# Editing a minibinder against an HTH cro/C1-type domain-containing protein

The target is an HTH cro/C1-type domain-containing protein from the Terrabacteria group.

Target sequence: MENKKDENYVYYLVAHNLKKQRKLKGLTQSKFAEACNYSDGFIMNIESKKYYQTFSLGTLWKFAEVLDIDIRLFFEPIEEDTNKKN

Starting binder sequence: SKEEKAILKSFGSPKEAEEFLKSLLEILDPLLDIAYNAMDEAYAEQKARKGKSKKEEKEDDAKNAKLEDGYDTLEDASDSAERMLKMLAQ

Co-folded model of the target and the binder:
Amino acid sequence: MENKKDENYVYYLVAHNLKKQRKLKGLTQSKFAEACNYSDGFIMNIESKKYYQTFSLGTLWKFAEVLDIDIRLFFEPIEEDTNKKN
Amino acid sequence: SKEEKAILKSFGSPKEAEEFLKSLLEILDPLLDIAYNAMDEAYAEQKARKGKSKKEEKEDDAKNAKLEDGYDTLEDASDSAERMLKMLAQ
Repeated sequence: MENKKDENYVYYLVAHNLKKQRKLKGLTQSKFAEACNYSDGFIMNIESKKYYQTFSLGTLWKFAEVLDIDIRLFFEPIEEDTNKKN
Repeated sequence: SKEEKAILKSFGSPKEAEEFLKSLLEILDPLLDIAYNAMDEAYAEQKARKGKSKKEEKEDDAKNAKLEDGYDTLEDASDSAERMLKMLAQ
């Protein structure tokens, strides 16, 4: 909701959540790109809020398969106000 | 498409696929609204300005292209999900 100031909210969500999930699996962008059979540049552009790389549902499906996660996690709202002191 | 058929086969049953796709559409719908409103706001702001420089016009064109790409991405995903639901109904 509060992230509406990013003109491309969907790219922002996907970039953030993809990076989060990739890092949780301990993969660099390069190793993740290799596992997905995409170029390093393609992964870098998707994770960059600056380049606005387009993608398909099939692309996200491939990402989810490689990471062994639910594709819907890529659309999870970003929780930037989680100031719970824990 | 072949990709969509492969996605459908990855589910354990047609019912699981149907429930997933309906849930995905429920997630995509508000995102489509956000993308549409962002475009609408940008168009309105741009139309309200007069005497724009060539630099401002180029910046407006670039912004619109990015917003439209975001909307198109969501619309394509929504359309793909709906196509897969139709395949399950056959």

All structures and binding effects described here are computed predictions, and none has been measured.

## S10->L and I34->V

The first candidate makes the binder edits S10->L and I34->V, and predicted binding is reduced. In the starting design, S10 in helix 1 only grazes target W61, while I34 in helix 2 rests against target Y9. Leucine adds nonpolar bulk and valine removes a carbon, but the candidate cannot be placed on the target with confidence, so its contacts offer no explanation. The starting design remains the baseline, the best design so far.

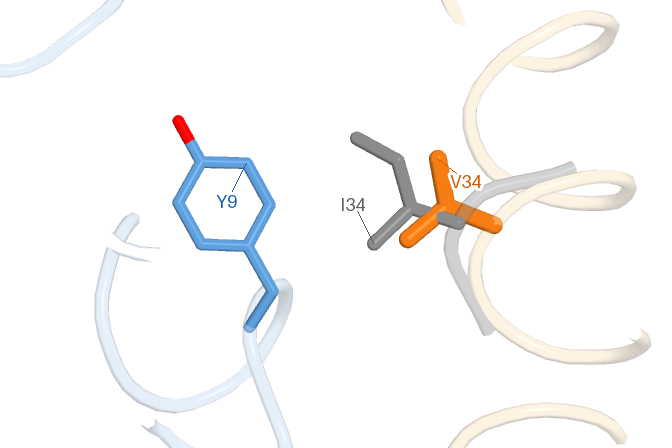
I34->V beside target Y9, with the candidate laid onto the earlier pose, the old side chain in gray, the new one in orange and the target in blue. In every panel, a dashed line is a polar contact in that particular model; the text goes by what most predictions agree on, which may be fewer bonds.

## E3->D and L67->M

With E3->D and L67->M, predicted binding is reduced. In the baseline, binder E3 lies against target G58, and L67 in helix 3 meets target E7 and N8. Aspartate keeps the charge on a shorter arm, and methionine replaces a branched side chain with a flexible one. The modelled pose is again too uncertain to show which change matters, and neither is kept.

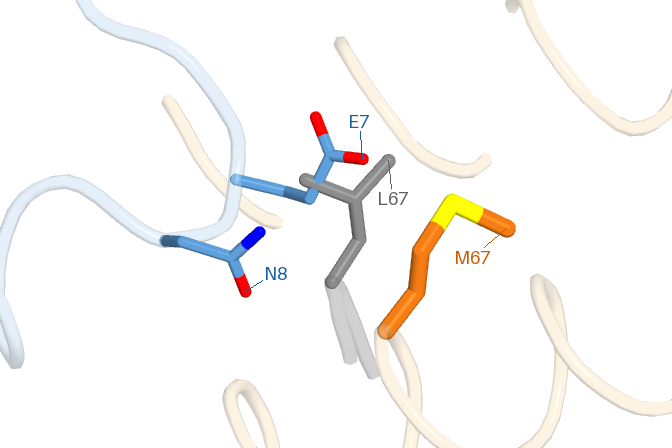
L67->M with target E7 and N8.

## T73->I and A77->L

Two edits in helix 3, T73->I and A77->L, improve predicted binding. Binder T73 forms a hydrogen bond to target Y11 and touches F55. Isoleucine gives up that bond but fits against target Y11, T54 and F55, while binder D69 loses its contact with T54.

Binder A77 hardly reaches target L57, whereas leucine extends to S56, L57, L60 and F75. Burying more of this largely nonpolar surface probably outweighs the lost hydrogen bond, although the edits cannot be credited separately. Both enter the baseline.

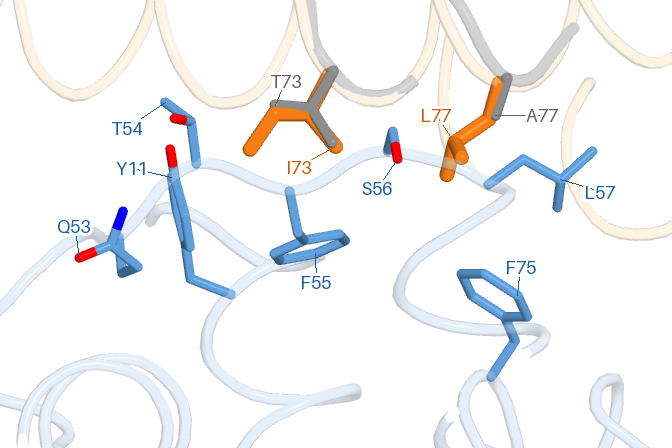
T73->I and A77->L among target Y11, T54, F55, S56, L57 and F75.

## E3->P and D69->N

Predicted binding is improved by E3->P together with D69->N. Binder E3 now only skims target S56 and G58, and proline, often tolerated at the start of a helix, makes no lasting contact. In helix 3, D69 lies against target Y11, while asparagine instead forms a hydrogen bond to the backbone of target Y51.

An amide can donate a hydrogen bond, which a charged carboxylate cannot. That may help, as may the removal of two negative charges, but the effects are not separated. This candidate becomes the baseline.

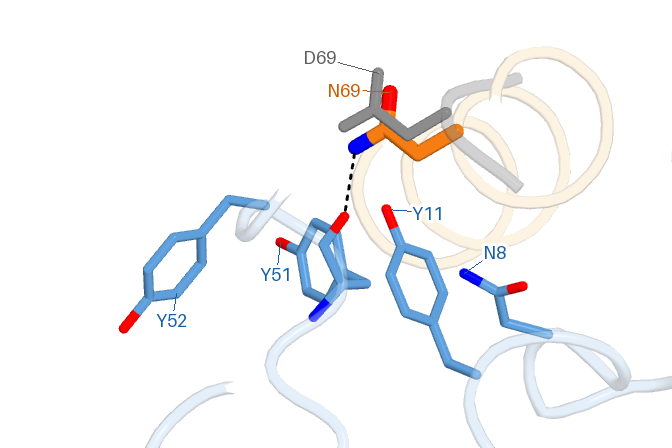
D69->N near target N8, Y11, Y51 and Y52.

## K63->R and A65->G

The pair K63->R and A65->G leaves predicted binding essentially unchanged. In this model of the baseline, binder K63 just brushes target D6, whereas arginine reaches target E7 and forms a salt bridge. Glycine gives up the faint contact between binder A65 and target Y51.

Lysine can also pair with E7, as it does in the starting design, so arginine may add little. Alternatively, glycine's poor helix propensity may cancel a gain. The baseline stands.

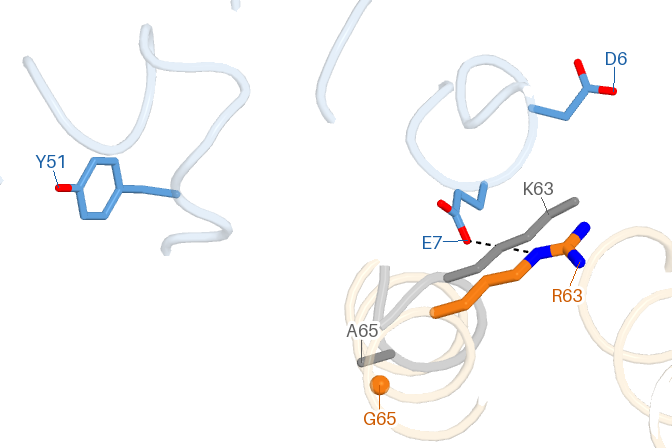
K63->R and A65->G with target D6, E7 and Y51.

## L74->F

On its own, L74->F improves predicted binding. Leucine at this helix 3 position contacts only target V10, but phenylalanine spans V10, V14 and F75. Binder L31, I34 and A35 in helix 2 also gain contact with target V10.

The larger ring appears to fill nonpolar space that leucine leaves open, letting both helices close around V10. With no accompanying edit, the gain belongs to F74, which is carried forward.

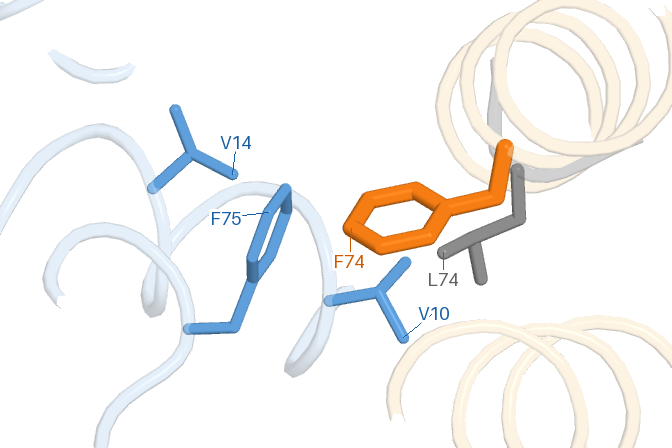
L74->F with target V10, V14 and F75.

## N69->R and F74->L

Combining N69->R with F74->L reduces predicted binding. Binder N69 lies against target Y52 in the current baseline, and arginine does the same. Leucine at 74 loses target V14 and F75, and binder L31, I34 and A35 all withdraw from target V10.

This mirrors the preceding result, so losing the ring is the likely cause, though arginine's own effect is unknown. The baseline keeps N69 and F74.

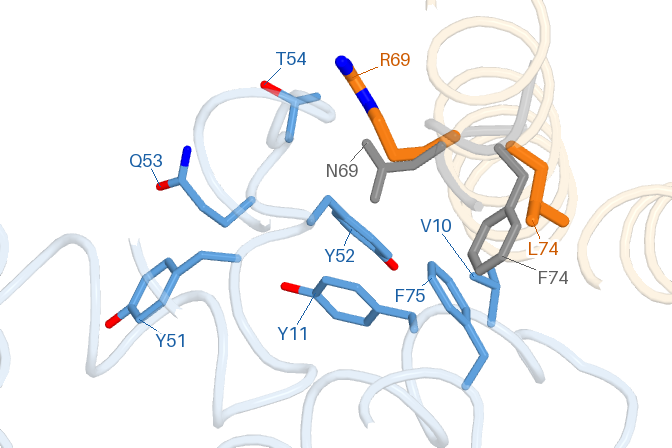
N69->R and F74->L with target V10, Y11, Y51, Y52 and F75.

## K63->I and N69->D

Predicted binding is sharply reduced when K63->I accompanies N69->D. Binder K63 forms a salt bridge with target E7 here, while isoleucine has no persistent partner. Aspartate at 69 shifts from target Y52 back to Y11.

Together the edits remove a positive charge and add a negative one near the target's acidic D6 and E7, which plausibly weakens the attraction. Either could dominate, and both are discarded.

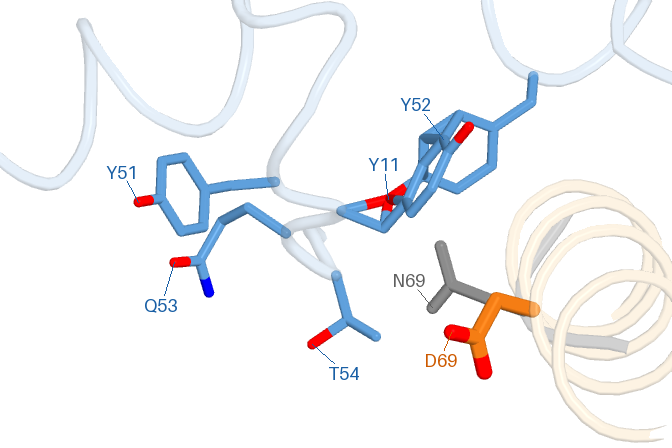
N69->D with target Y11, Y51, Y52 and T54.

## F20->L and F74->Q

Under F20->L and F74->Q, predicted binding is greatly reduced. Binder F20 in helix 2 sits against target W61, I71 and R72, and leucine no longer reaches I71. Glutamine at 74 leaves target V14 and F75, instead touching N8, V10 and Y11 and forming hydrogen bonds to the backbone of E7 and V10.

Binder I34 and A35 trade target V10 for K5 and E7, respectively, A38 meets target D6, and N69 loses target Y52. The new polar contacts seem a poor exchange for nonpolar burial, though the two edits cannot be weighed apart. Both phenylalanines stay.

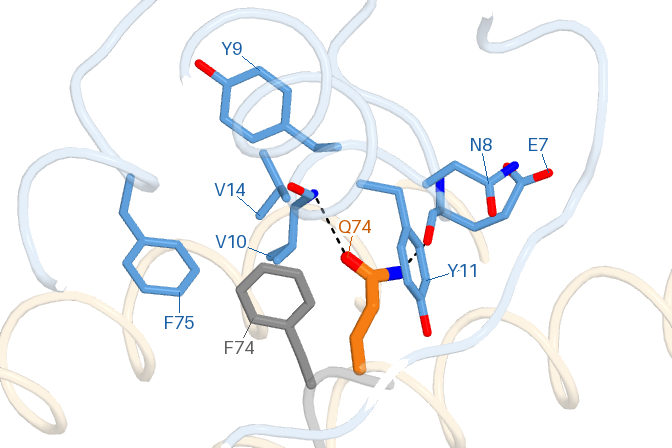
F74->Q with target E7, N8, V10, Y11, V14 and F75.

## L24->Y and N69->D

This candidate carries L24->Y and N69->D, and predicted binding is strongly reduced. In the baseline, binder L24 in helix 2 nestles against target L57 and F75, and N69 meets target Y52. The edited binder adopts a different pose, in which neither new residue holds a stable contact. Tyrosine's bulk or aspartate's charge might disfavor the original arrangement, and the candidate is set aside.

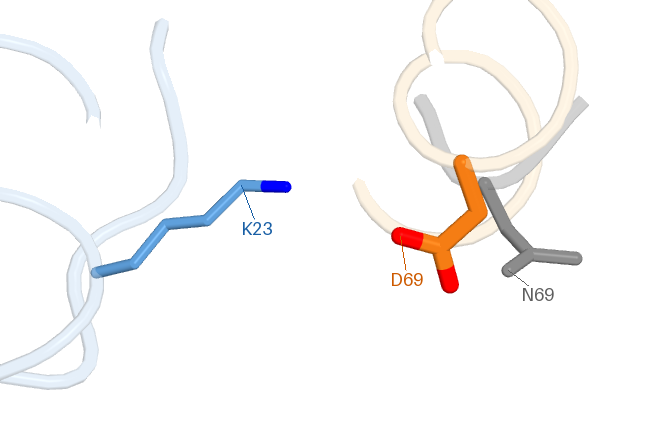
N69->D near target K23, with the old binder laid onto the new pose.

## F20->E

The single edit F20->E greatly reduces predicted binding. Glutamate still touches target W61 but loses the contacts that phenylalanine makes with I71 and R72. It also brings a negative charge close to target D70.

Lost nonpolar packing and charge repulsion probably both contribute. The positive target R72 nearby is not enough to make this a good site for an acid, and the baseline retains F20.

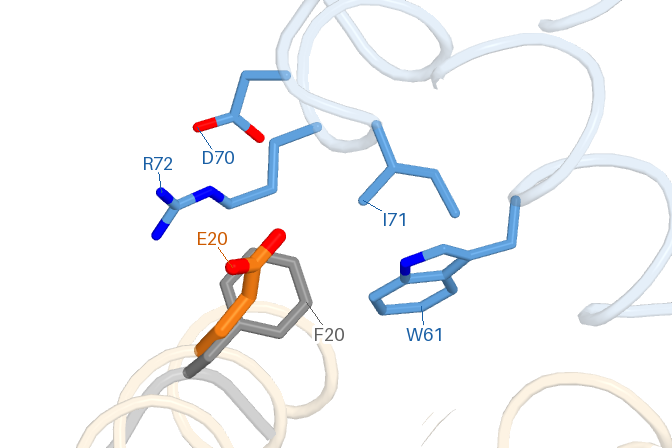
F20->E with target W61, D70, I71 and R72.

## L24->Y

Made alone, L24->Y leaves predicted binding much reduced. Tyrosine touches target L57 and F75 just as leucine does, but binder L31 loses target V10 and N69 loses target Y52.

The larger, hydroxyl-bearing ring may fit poorly and disturb the interface farther away. This edit could therefore account for the earlier loss in combination with N69->D, without any contribution from aspartate. L24 is retained.

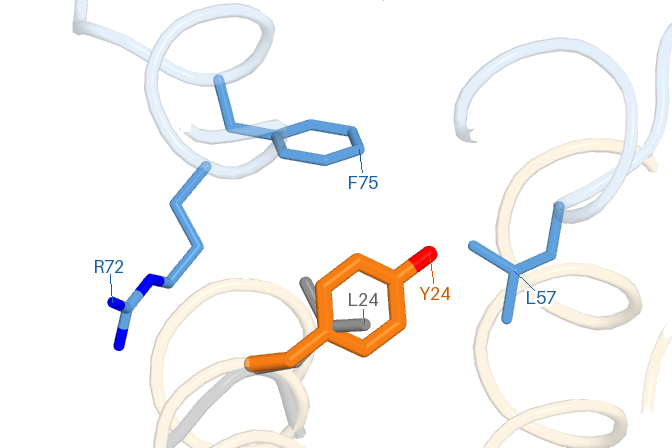
L24->Y with target L57, R72 and F75.

## L31->A and A62->S

A large reduction in predicted binding follows L31->A and A62->S. Binder L31 in helix 2 contacts target V10, L13 and F75, of which alanine keeps only V10. Along the same helix, S23 loses its hydrogen bond to target R72, I27 also leaves R72, and L28 leaves target F75.

Serine at 62 loses only a marginal contact with target Y52. The pattern suggests that L31 helps seat helix 2, although it is not tested alone. Neither edit is adopted.

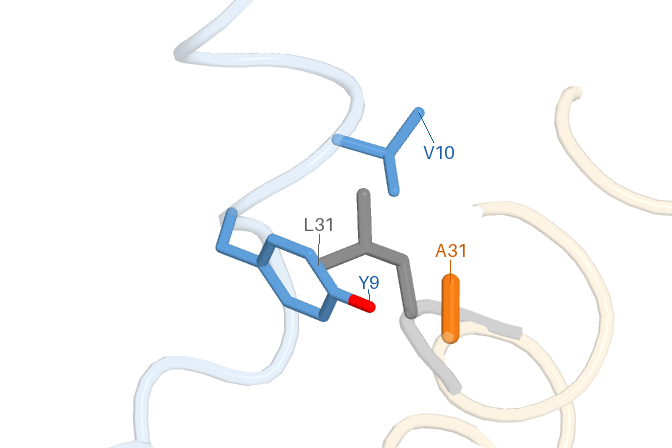
L31->A with target Y9 and V10, with the old binder laid onto the new pose.

## K66->M and I73->V

Introducing K66->M and I73->V reduces predicted binding. Methionine makes fuller contact with target N8 and Y52 than binder K66 does, but removes a positive charge. Valine at 73 keeps target T54 and F55 while falling short of Y11. The shorter reach or the lost charge may outweigh methionine's added contact, and the baseline stays as it is.

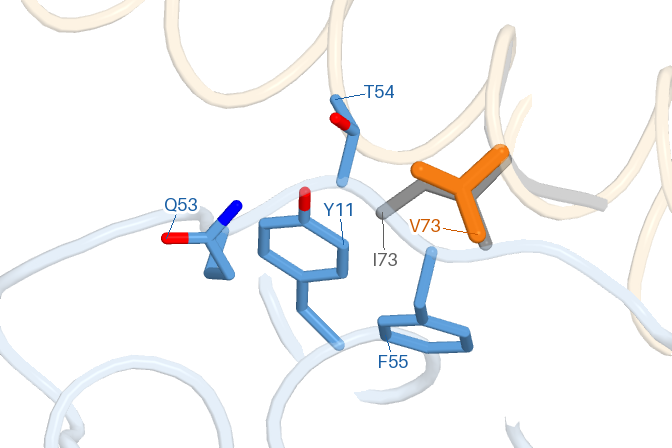
I73->V with target Y11, T54 and F55.

## L67->I

Predicted binding is about unchanged by L67->I. Binder L67 touches target E7 and N8, while isoleucine, equal in size but branched differently, touches only E7. The N8 contact thus appears dispensable. With no clear gain, leucine remains.

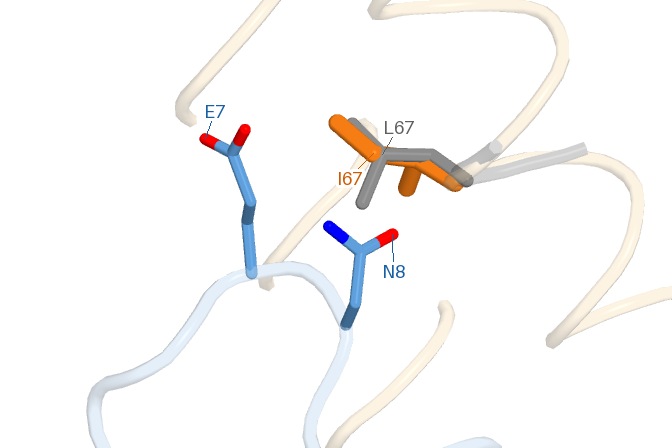
L67->I with target E7 and N8.

## F11->L and S23->Q

Together, F11->L and S23->Q strongly reduce predicted binding. Leucine in the binder's loop still meets target W61, and glutamine in helix 2 preserves serine's hydrogen bond to target R72. Binder N69 even gains a hydrogen bond to the backbone of target Y52. These contacts do not explain the loss, and the baseline keeps F11 and S23.

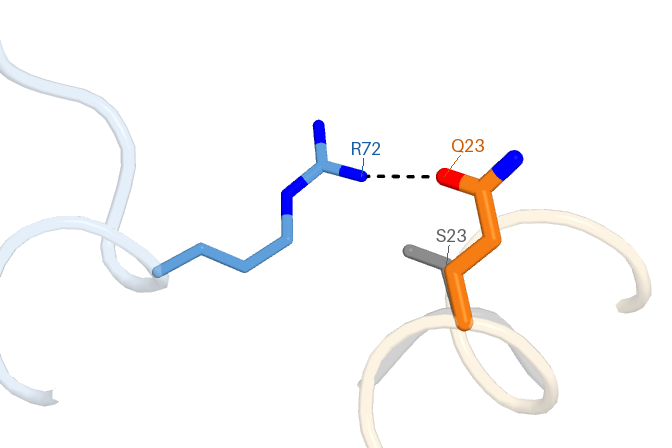
S23->Q with target R72.

## L67->A and L77->K

For L67->A with L77->K, predicted binding is greatly reduced, and no reliable pose emerges. In the baseline, binder L67 meets target E7 and N8, and L77 sits among target S56, L57, L60 and F75.

Burying lysine's charge in that mostly nonpolar site would be costly, making it a plausible cause. Shortening L67 may also matter, and the uncertain structure cannot settle the question. Both leucines are kept.

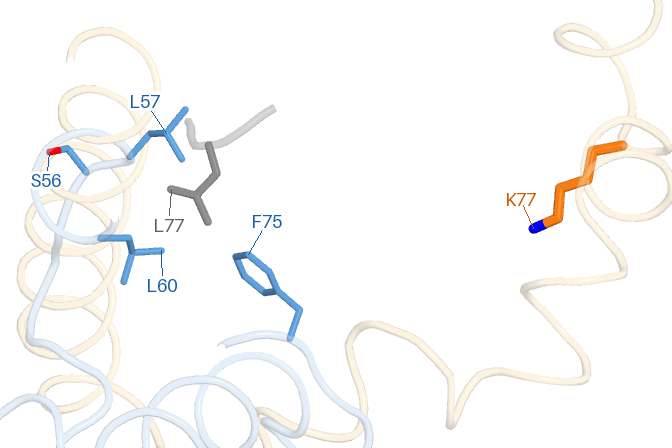
L77->K with target S56, L57, L60 and F75, with the candidate laid onto the earlier pose.

## F74->M and D76->E

The edits F74->M and D76->E leave predicted binding sharply reduced. Methionine retains target V10 but misses V14 and F75. Binder L31 also loses target L13 and F75, and I34 loses target V10. Position 76 stays peripheral, with aspartate grazing target F55 and S56 and glutamate only S56.

Like leucine and glutamine, methionine seems unable to fill the space occupied by the ring, although D76->E may contribute to the loss. The candidate is not carried forward.

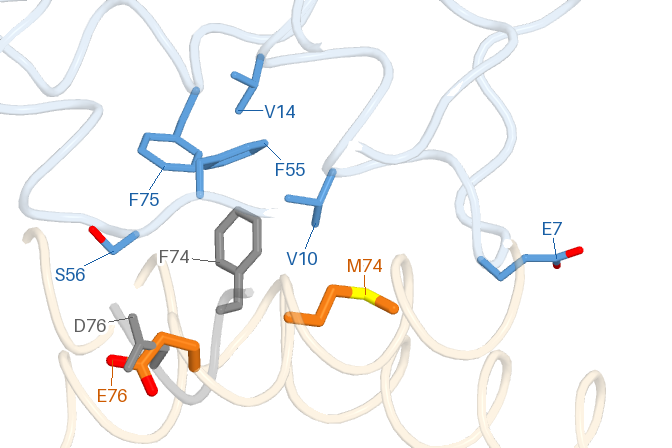
F74->M and D76->E with target V10, V14, F55, S56 and F75.

## A62->K and L67->Y

With A62->K and L67->Y, predicted binding is reduced. Lysine loses the slight contact of binder A62 with target Y52. Tyrosine at 67 keeps target E7 but not N8, and binder F74 loses target V14.

Because L67->I gives up N8 without a clear cost, the disturbance at F74 is the more likely explanation, though either edit could cause it. The baseline stands.

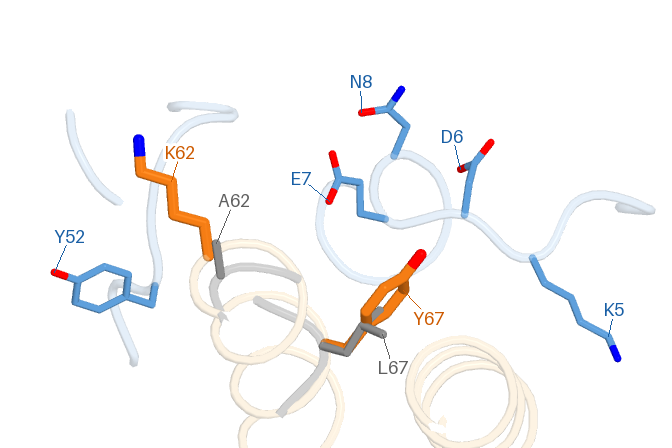
L67->Y and A62->K with target K5, D6, E7, N8 and Y52.

## The final design and what the target favors

The best design carries E3->P, D69->N, T73->I, L74->F and A77->L. Its predicted binding is greatly improved over the start, and its interface is modelled with confidence.

Final binder sequence: SKPEKAILKSFGSPKEAEEFLKSLLEILDPLLDIAYNAMDEAYAEQKARKGKSKKEEKEDDAKNAKLENGYDIFEDLSDSAERMLKMLAQ

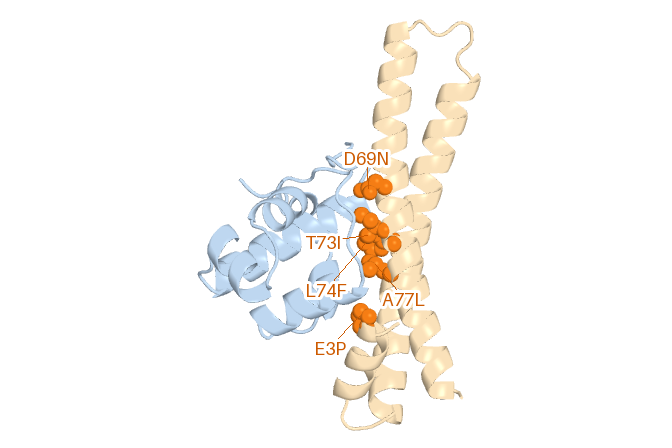
The whole final complex, with the target in pale blue, the binder in pale orange and the side chains that differ from the start as orange spheres.

The predictions favor a well-fitted nonpolar surface across binder helices 2 and 3, with target F75 at its center. Single edits give the firmest support to phenylalanine at 74 against target V10, V14 and F75, phenylalanine at 20 against W61, I71 and R72, and leucine at 24 against L57 and F75. Paired edits also point to large aliphatic side chains at binder positions 31, 73 and 77.

Around this core, the predictions favor keeping binder F11 beside target W61, S23 beside target R72, a positive residue at 63 near target E7, and neutral asparagine at 69. Position 67 accepts leucine or isoleucine. They disfavor charge in the nonpolar sites, smaller or polar replacements for the core residues, and the added bulk of tyrosine at 24.